# Substitutions in a nanobody against a Bacteroidota four helix bundle protein

The target is a four helix bundle protein from Bacteroidota: MDKFKLEERLIDFAANIILFCNDVDKSYAGNHLVGQIVRSSTSPALNYGEAQSAESKKDFVHKMGICLKELRETLNCLKIIEKAKLILNPELVTTLKKEANELISIFVSSLKTAKTNSEIKNR

The starting binder is a nanobody, numbered sequentially along its chain: EVQLVESGGGVVQPGRSLRLSCAASGFTLSNYAMHWVRQAPGKGLEWIGNINRRDGTNYNPSLKSLVTISRDDSTNTLYLQMNSLRAEDTAIYYCARGRLLVSLYASDPDFLDSWGKGTLVTVSS

In silico complex, binder last:
Amino acid sequence: MDKFKLEERLIDFAANIILFCNDVDKSYAGNHLVGQIVRSSTSPALNYGEAQSAESKKDFVHKMGICLKELRETLNCLKIIEKAKLILNPELVTTLKKEANELISIFVSSLKTAKTNSEIKNR
Amino acid sequence: EVQLVESGGGVVQPGRSLRLSCAASGFTLSNYAMHWVRQAPGKGLEWIGNINRRDGTNYNPSLKSLVTISRDDSTNTLYLQMNSLRAEDTAIYYCARGRLLVSLYASDPDFLDSWGKGTLVTVSS
């Protein structure tokens, strides 16, 4: 997946999480988790955009690591919302969890490749 | 298992209208962005449009005046209405499910996770 398609996919994911939050129970816990997931789901798109302008491979790898950390946080927030039954339609959560896992896999693979290429270049 | 089955294709004369159907099973159609895509002979895939969760629609600008996408939640069925058909509208028409509940960037097939087998529409005199 090229870098522009990945950025677009991260933006779509963040937007879908924001829209999903309208369906989360408005309890104290629900509102708290919404605040957390909005922050963690939007961060990857923003950090990945900045990574495209990184001036070093090390800076790029660092920003990609932030994206991965935030995606994992987002996945855990979705799991908590589901297990706490703060959403009535579980198909919505299932869809977003699937996408979060796929994005995590992409970033794991991208980080592995970036680190390998750095090692080859420094030889 | 997610399944999408298109129907309503066939041979139609230029200038006529045609409505295609897509029966969905294994998921609730109204929870997803649902798309129509076509492929003319020897051509790449062309995105027609979508209908998002809560009935927002987006269309390929080049087709916007010729097509309407709708759905019927009681039958879990997606529709494509096509008007003023021309020979260049000859294609295999696919329905597809978006990866997400709302598709903001759905013109790329990489953003679709389930496809029907397609229904052929031939526009000829």

All structures here are computed, and each verdict on binding is a prediction from the modeled interface, not a measurement.

## Asp110→Arg

All told, the Asp110→Arg variant is predicted to bind far more weakly than the starting design. Asp110, in the binder's CDR3 loop, forms a salt bridge with target Lys5. With arginine there, the nanobody cannot be placed reliably, probably because an attraction becomes a repulsion. The starting design remains the parent sequence, on which the next variant is built.

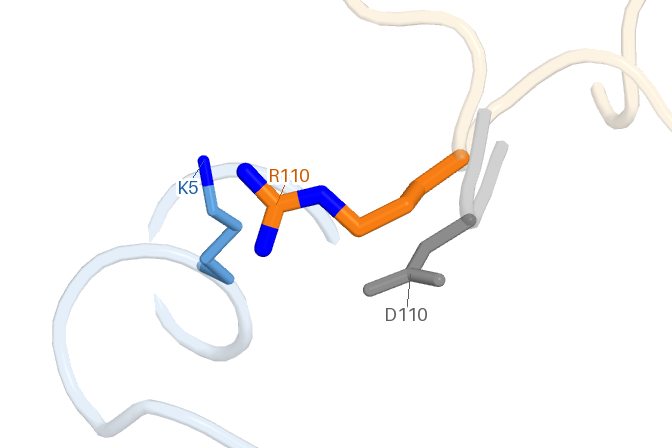
Asp110→Arg beside target Lys5, with the old side chain gray, the new one orange and the target blue. Throughout, dashed lines are the polar contacts of just the one model drawn; the text counts only contacts that most of the models share.

## Arg53→Tyr

Given Arg53→Tyr, the binder will likely bind the target better. This CDR2 position trades a salt bridge with target Asp23 for a hydrogen bond and packing against it, while still touching target Leu92. Binder Thr28 also gains a hydrogen bond to target Glu91. A ring bearing a hydroxyl seems to suit this partly polar, partly hydrophobic patch. Tyr53 enters the parent sequence.

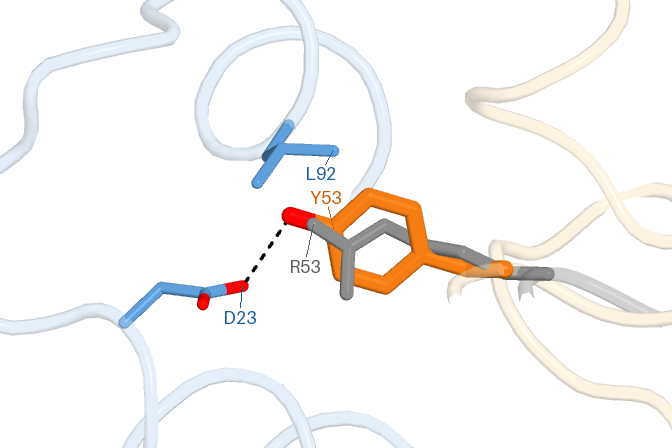
Arg53→Tyr with target Asp23 and Leu92.

## Val102→Ile

For Val102→Ile, the prediction is weaker binding. Either CDR3 residue makes a backbone hydrogen bond to target Asn16 and rests against target Leu19, so the contacts do not explain the loss. Valine stays.

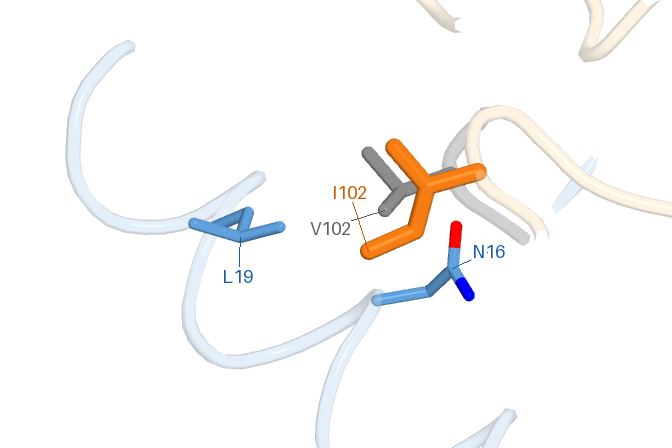
Val102→Ile with target Asn16 and Leu19.

## Leu101→Asp + Leu104→Ile

Leu101→Asp + Leu104→Ile in CDR3 is expected to lower affinity sharply. In the parent sequence, Leu101 lies against target Leu92 and Thr95 and bonds through its backbone to target Asn16, while Leu104 only grazes target Asp12 and Ala15. The variant yields no trustworthy complex and is dropped. A charge in a hydrophobic site is the likelier cause, although neither substitution is tested alone.

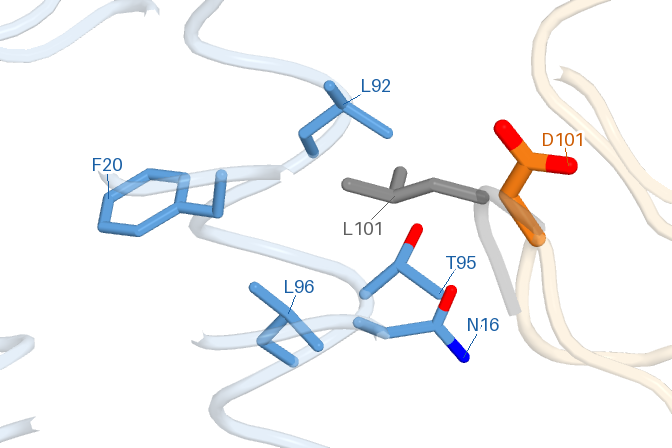
Leu101→Asp with target Asn16, Phe20, Leu92, Thr95 and Leu96.

## Phe111→Gly

In predicted binding, the Phe111→Gly variant is essentially unchanged. The CDR3 ring lies against target Glu8 and Arg9, whereas glycine makes no lasting contact, which suggests that this packing contributes little. The parent sequence keeps Phe111.

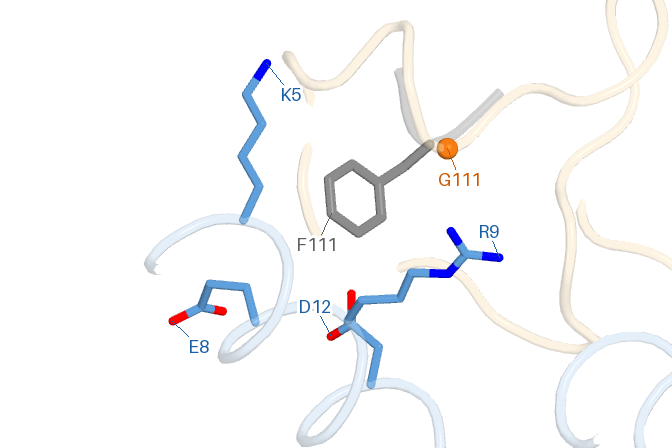
Phe111→Gly with target Lys5, Glu8, Arg9 and Asp12.

## Val102→Ile + Phe111→Tyr

Variant Val102→Ile + Phe111→Tyr is predicted to be affinity-lowering. Ile102 keeps valine's contacts and adds packing against target Asn16, but Tyr111 only brushes target Lys5 and Arg9. Elsewhere, binder Leu104 gains contact with target Asp12, and binder Leu101 loses target Thr95. Isoleucine, already unfavorable alone, is the probable cause. Neither substitution is kept.

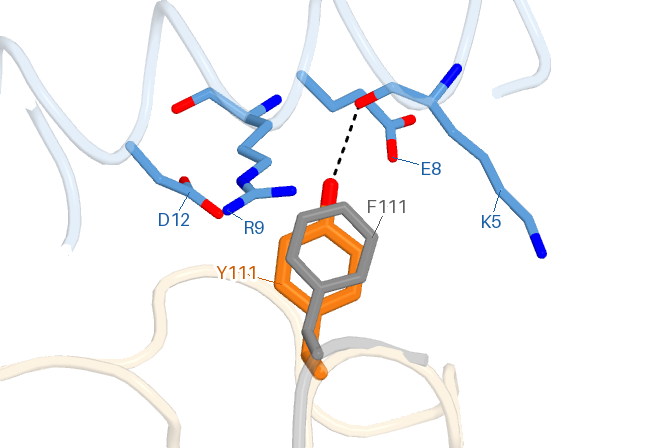
Phe111→Tyr in the double variant, with target Lys5, Glu8, Arg9 and Asp12.

## Phe111→Tyr

Overall, the Phe111→Tyr variant is computed to bind about as well as the parent sequence. The ring exchanges target Glu8 and Arg9 for Met1 and Lys5, and hydrogen-bonds to the Lys5 backbone. This neutral result again points to Ile102 as the liability in the preceding pair. Phe111 stays.

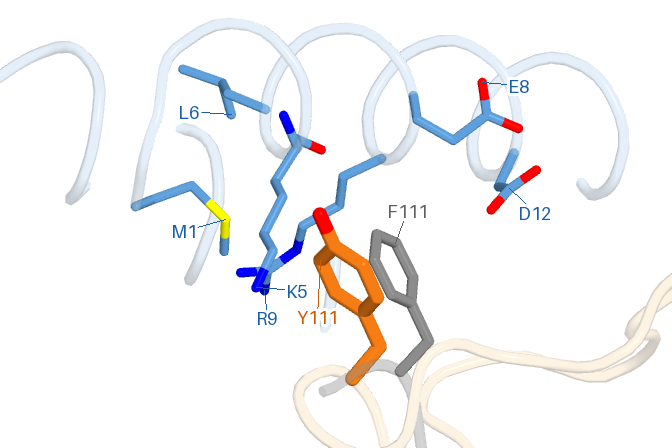
Phe111→Tyr with target Met1, Lys5, Glu8 and Arg9.

## Leu101→Phe

With Leu101→Phe, the binder is expected to hold the target more tightly. Position 101 retains its backbone hydrogen bond to target Asn16 and its contact with Leu92. It gives up target Thr95 but now packs against Asn16, Phe20 and Leu96. The larger ring plausibly fills this hydrophobic patch more completely, and Phe101 is carried forward.

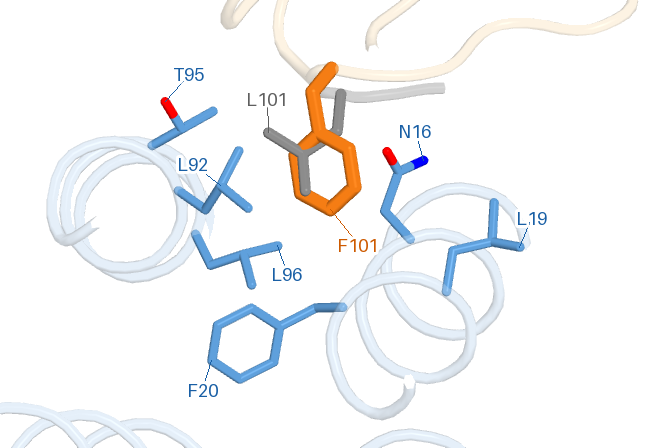
Leu101→Phe with target Asn16, Leu19, Phe20, Leu92, Thr95 and Leu96.

## Tyr105→Arg

The prediction for Tyr105→Arg is that binding stays about the same. Tyr105 in CDR3 has no persistent contact here, while arginine forms salt bridges with target Glu8 and Asp12. The cost of shedding water and ordering a flexible side chain may cancel that attraction. Tyrosine is retained.

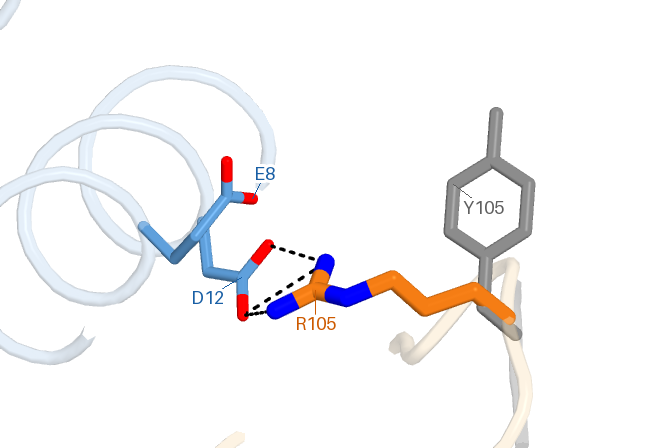
Tyr105→Arg with target Glu8 and Asp12.

## Arg99→Thr

Arg99→Thr in the binder is expected to reduce affinity greatly. This CDR3 arginine forms salt bridges with target Glu99 and Glu102, and packs against Glu99 and the like-charged Arg9. Threonine merely grazes target Asn16. Elsewhere, binder Leu104 gains a backbone hydrogen bond to target Asp12, while binder Arg97 and Phe111 part from target Lys98 and Glu8, respectively. The lost salt bridges probably dominate, and Arg99 stays.

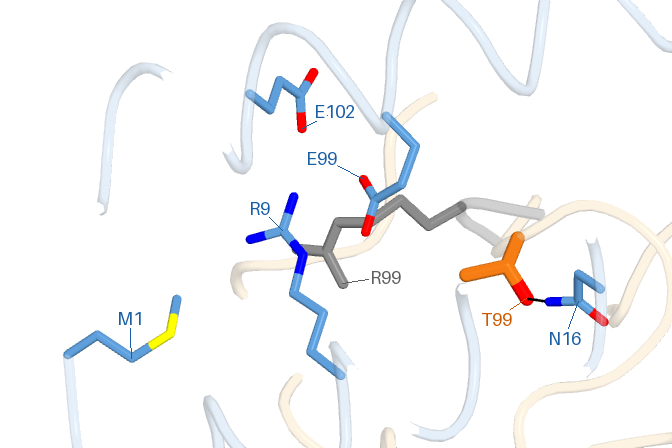
Arg99→Thr with target Arg9, Asn16, Glu99 and Glu102.

## Tyr53→Val + Arg99→Gln

In modeled binding, the Tyr53→Val + Arg99→Gln variant is severely impaired. No dependable bound arrangement emerges. Valine cannot reproduce tyrosine's hydrogen bond to target Asp23, and neutral glutamine cannot form salt bridges with target Glu99 and Glu102. Either loss could contribute, and the pair is set aside.

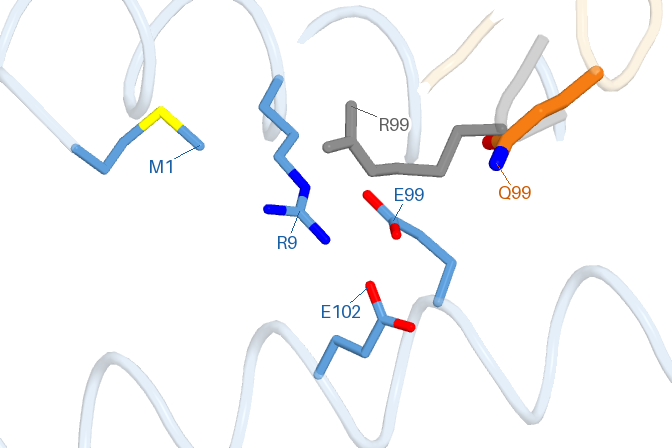
Arg99→Gln with target Met1, Arg9, Glu99 and Glu102.

## Tyr32→Ser + Leu104→Phe

Variant Tyr32→Ser + Leu104→Phe is predicted to be affinity-enhancing. In CDR1, serine gives up tyrosine's hydrogen bond and packing with target Thr95. In CDR3, where Leu104 has no consistent contact, phenylalanine settles against target Asp12 and Ala15. The added packing is a plausible explanation, but no variant separates the two effects. Both substitutions join the parent sequence.

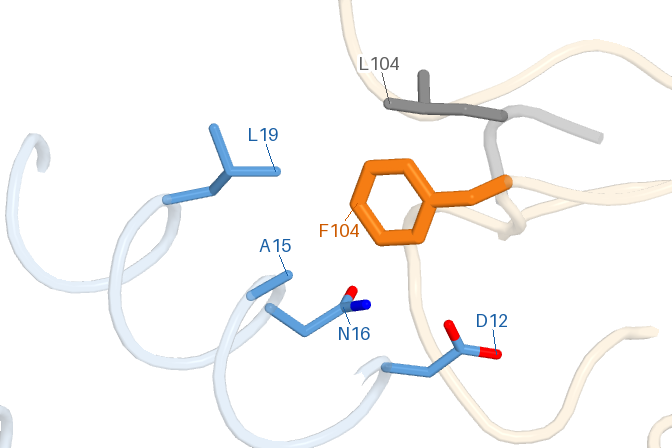
Leu104→Phe with target Asp12, Ala15, Asn16 and Leu19.

## Tyr105→Arg alongside Ser32 and Phe104

On balance, Tyr105→Arg again makes little difference to predicted binding. Tyr105 now touches target Glu8, and arginine keeps that contact while adding salt bridges to target Glu8 and Asp12. These charge pairs appear to bring no net benefit in either background, so tyrosine remains.

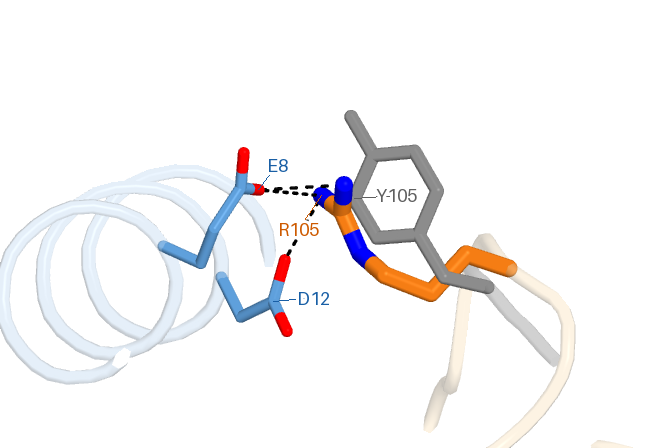
Tyr105→Arg beside target Glu8 and Asp12.

## Val102→Ala

If the binder is given Val102→Ala, it will likely bind much as before. The backbone hydrogen bond to target Asn16 survives, but the contact with target Leu19 goes, as does the salt bridge from binder Asp113 to target Lys98. Since alanine is tolerated and isoleucine is not, the site may accept less bulk more readily than more. Valine is kept.

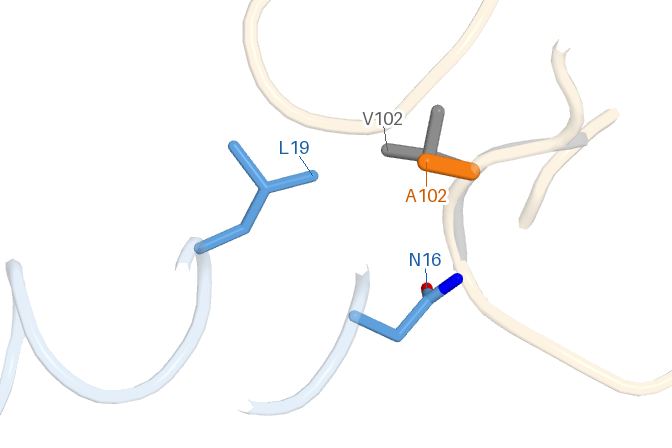
Val102→Ala with target Asn16 and Leu19.

## Leu100→Asp

For Leu100→Asp, the computed outcome is poorer binding. Leu100 in CDR3 nestles among target Asp12, Phe13, Asn16 and Glu99. Aspartate packs only against Asn16 and brings its negative charge near Glu99. Lost packing and repulsion probably outweigh a new contact between binder Phe101 and target Leu19. Leucine stays.

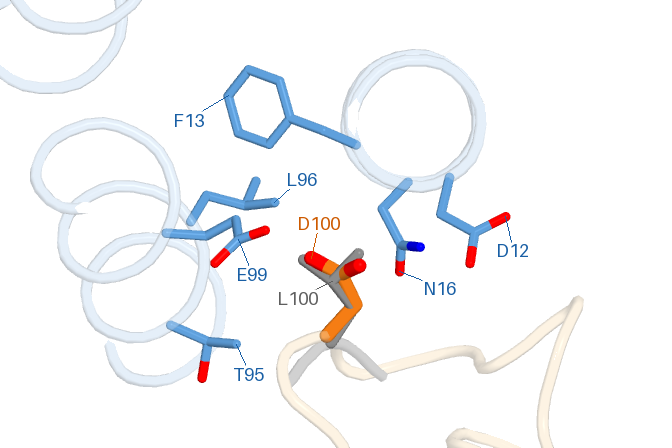
Leu100→Asp with target Asp12, Phe13, Asn16 and Glu99.

## Asn31→Val

Asn31→Val in CDR1 is expected to leave affinity roughly intact. Asparagine hydrogen-bonds to target Asn89 and Glu91, whereas valine leans against target Glu91 and Leu92. Nonpolar contact may compensate for the lost bonds. The parent sequence keeps Asn31.

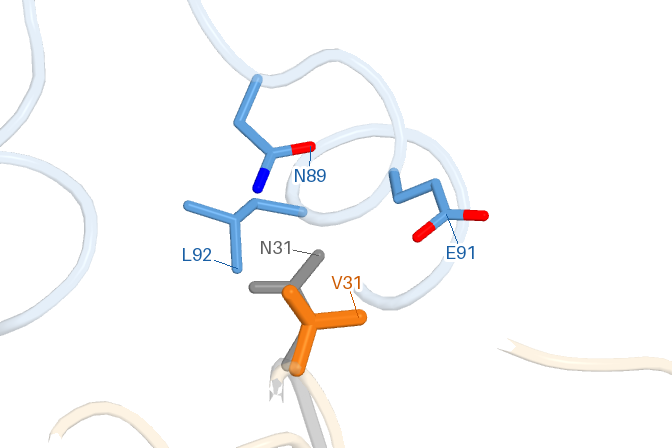
Asn31→Val with target Asn89, Glu91 and Leu92.

## Arg97→Tyr

Predicted binding of the Arg97→Tyr variant is greatly impaired. Arg97 in CDR3 sits near the like-charged target Lys98, yet replacing it leaves no convincing complex. The contacts do not account for this; the arginine may help shape the loop. It is retained.

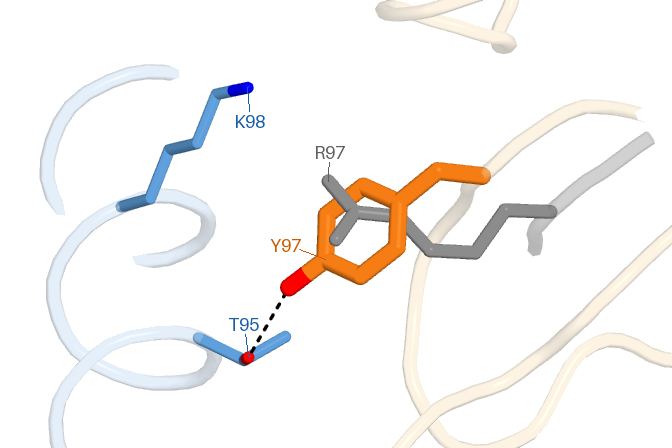
Arg97→Tyr with target Thr95 and Lys98.

## The resulting design

The best design of the series is: EVQLVESGGGVVQPGRSLRLSCAASGFTLSNSAMHWVRQAPGKGLEWIGNINYRDGTNYNPSLKSLVTISRDDSTNTLYLQMNSLRAEDTAIYYCARGRLFVSFYASDPDFLDSWGKGTLVTVSS

It carries Tyr32→Ser + Arg53→Tyr + Leu101→Phe + Leu104→Phe and is predicted to bind far better than the starting design. Confidence in its modeled interface is moderate.

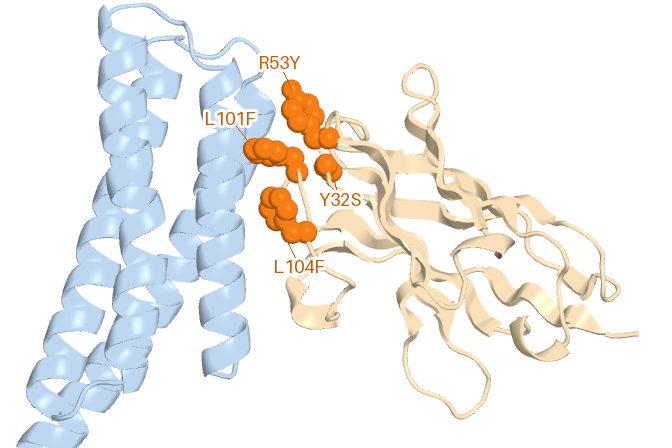
The whole final complex, with the target pale blue, the binder pale orange and side chains that differ from the start as orange spheres.

## What this target wants from a binder

The predictions favor a hydrophobic stretch of CDR3 laid against the target's helices. Binder Leu100 covers target Phe13, and an aromatic ring at 101 reaches target Phe20, Leu92 and Leu96. Valine or alanine suits position 102, whose backbone, like that of 101, bonds to target Asn16. Phe104 is favored when introduced together with Ser32. In CDR2, tyrosine at 53 is preferred to arginine beside target Asp23 and Leu92.

Around this core, the predictions favor keeping three charged binder residues: Arg99 facing target Glu99 and Glu102, Asp110 facing target Lys5, and Arg97, whose role is unclear. Binder positions 31, 105 and 111 tolerate the substitutions tried but gain nothing from them, even when new salt bridges form.

The predictions argue against aspartate in the hydrophobic stretch, isoleucine at 102, neutral replacements for Arg97 or Arg99, and charge reversal at 110.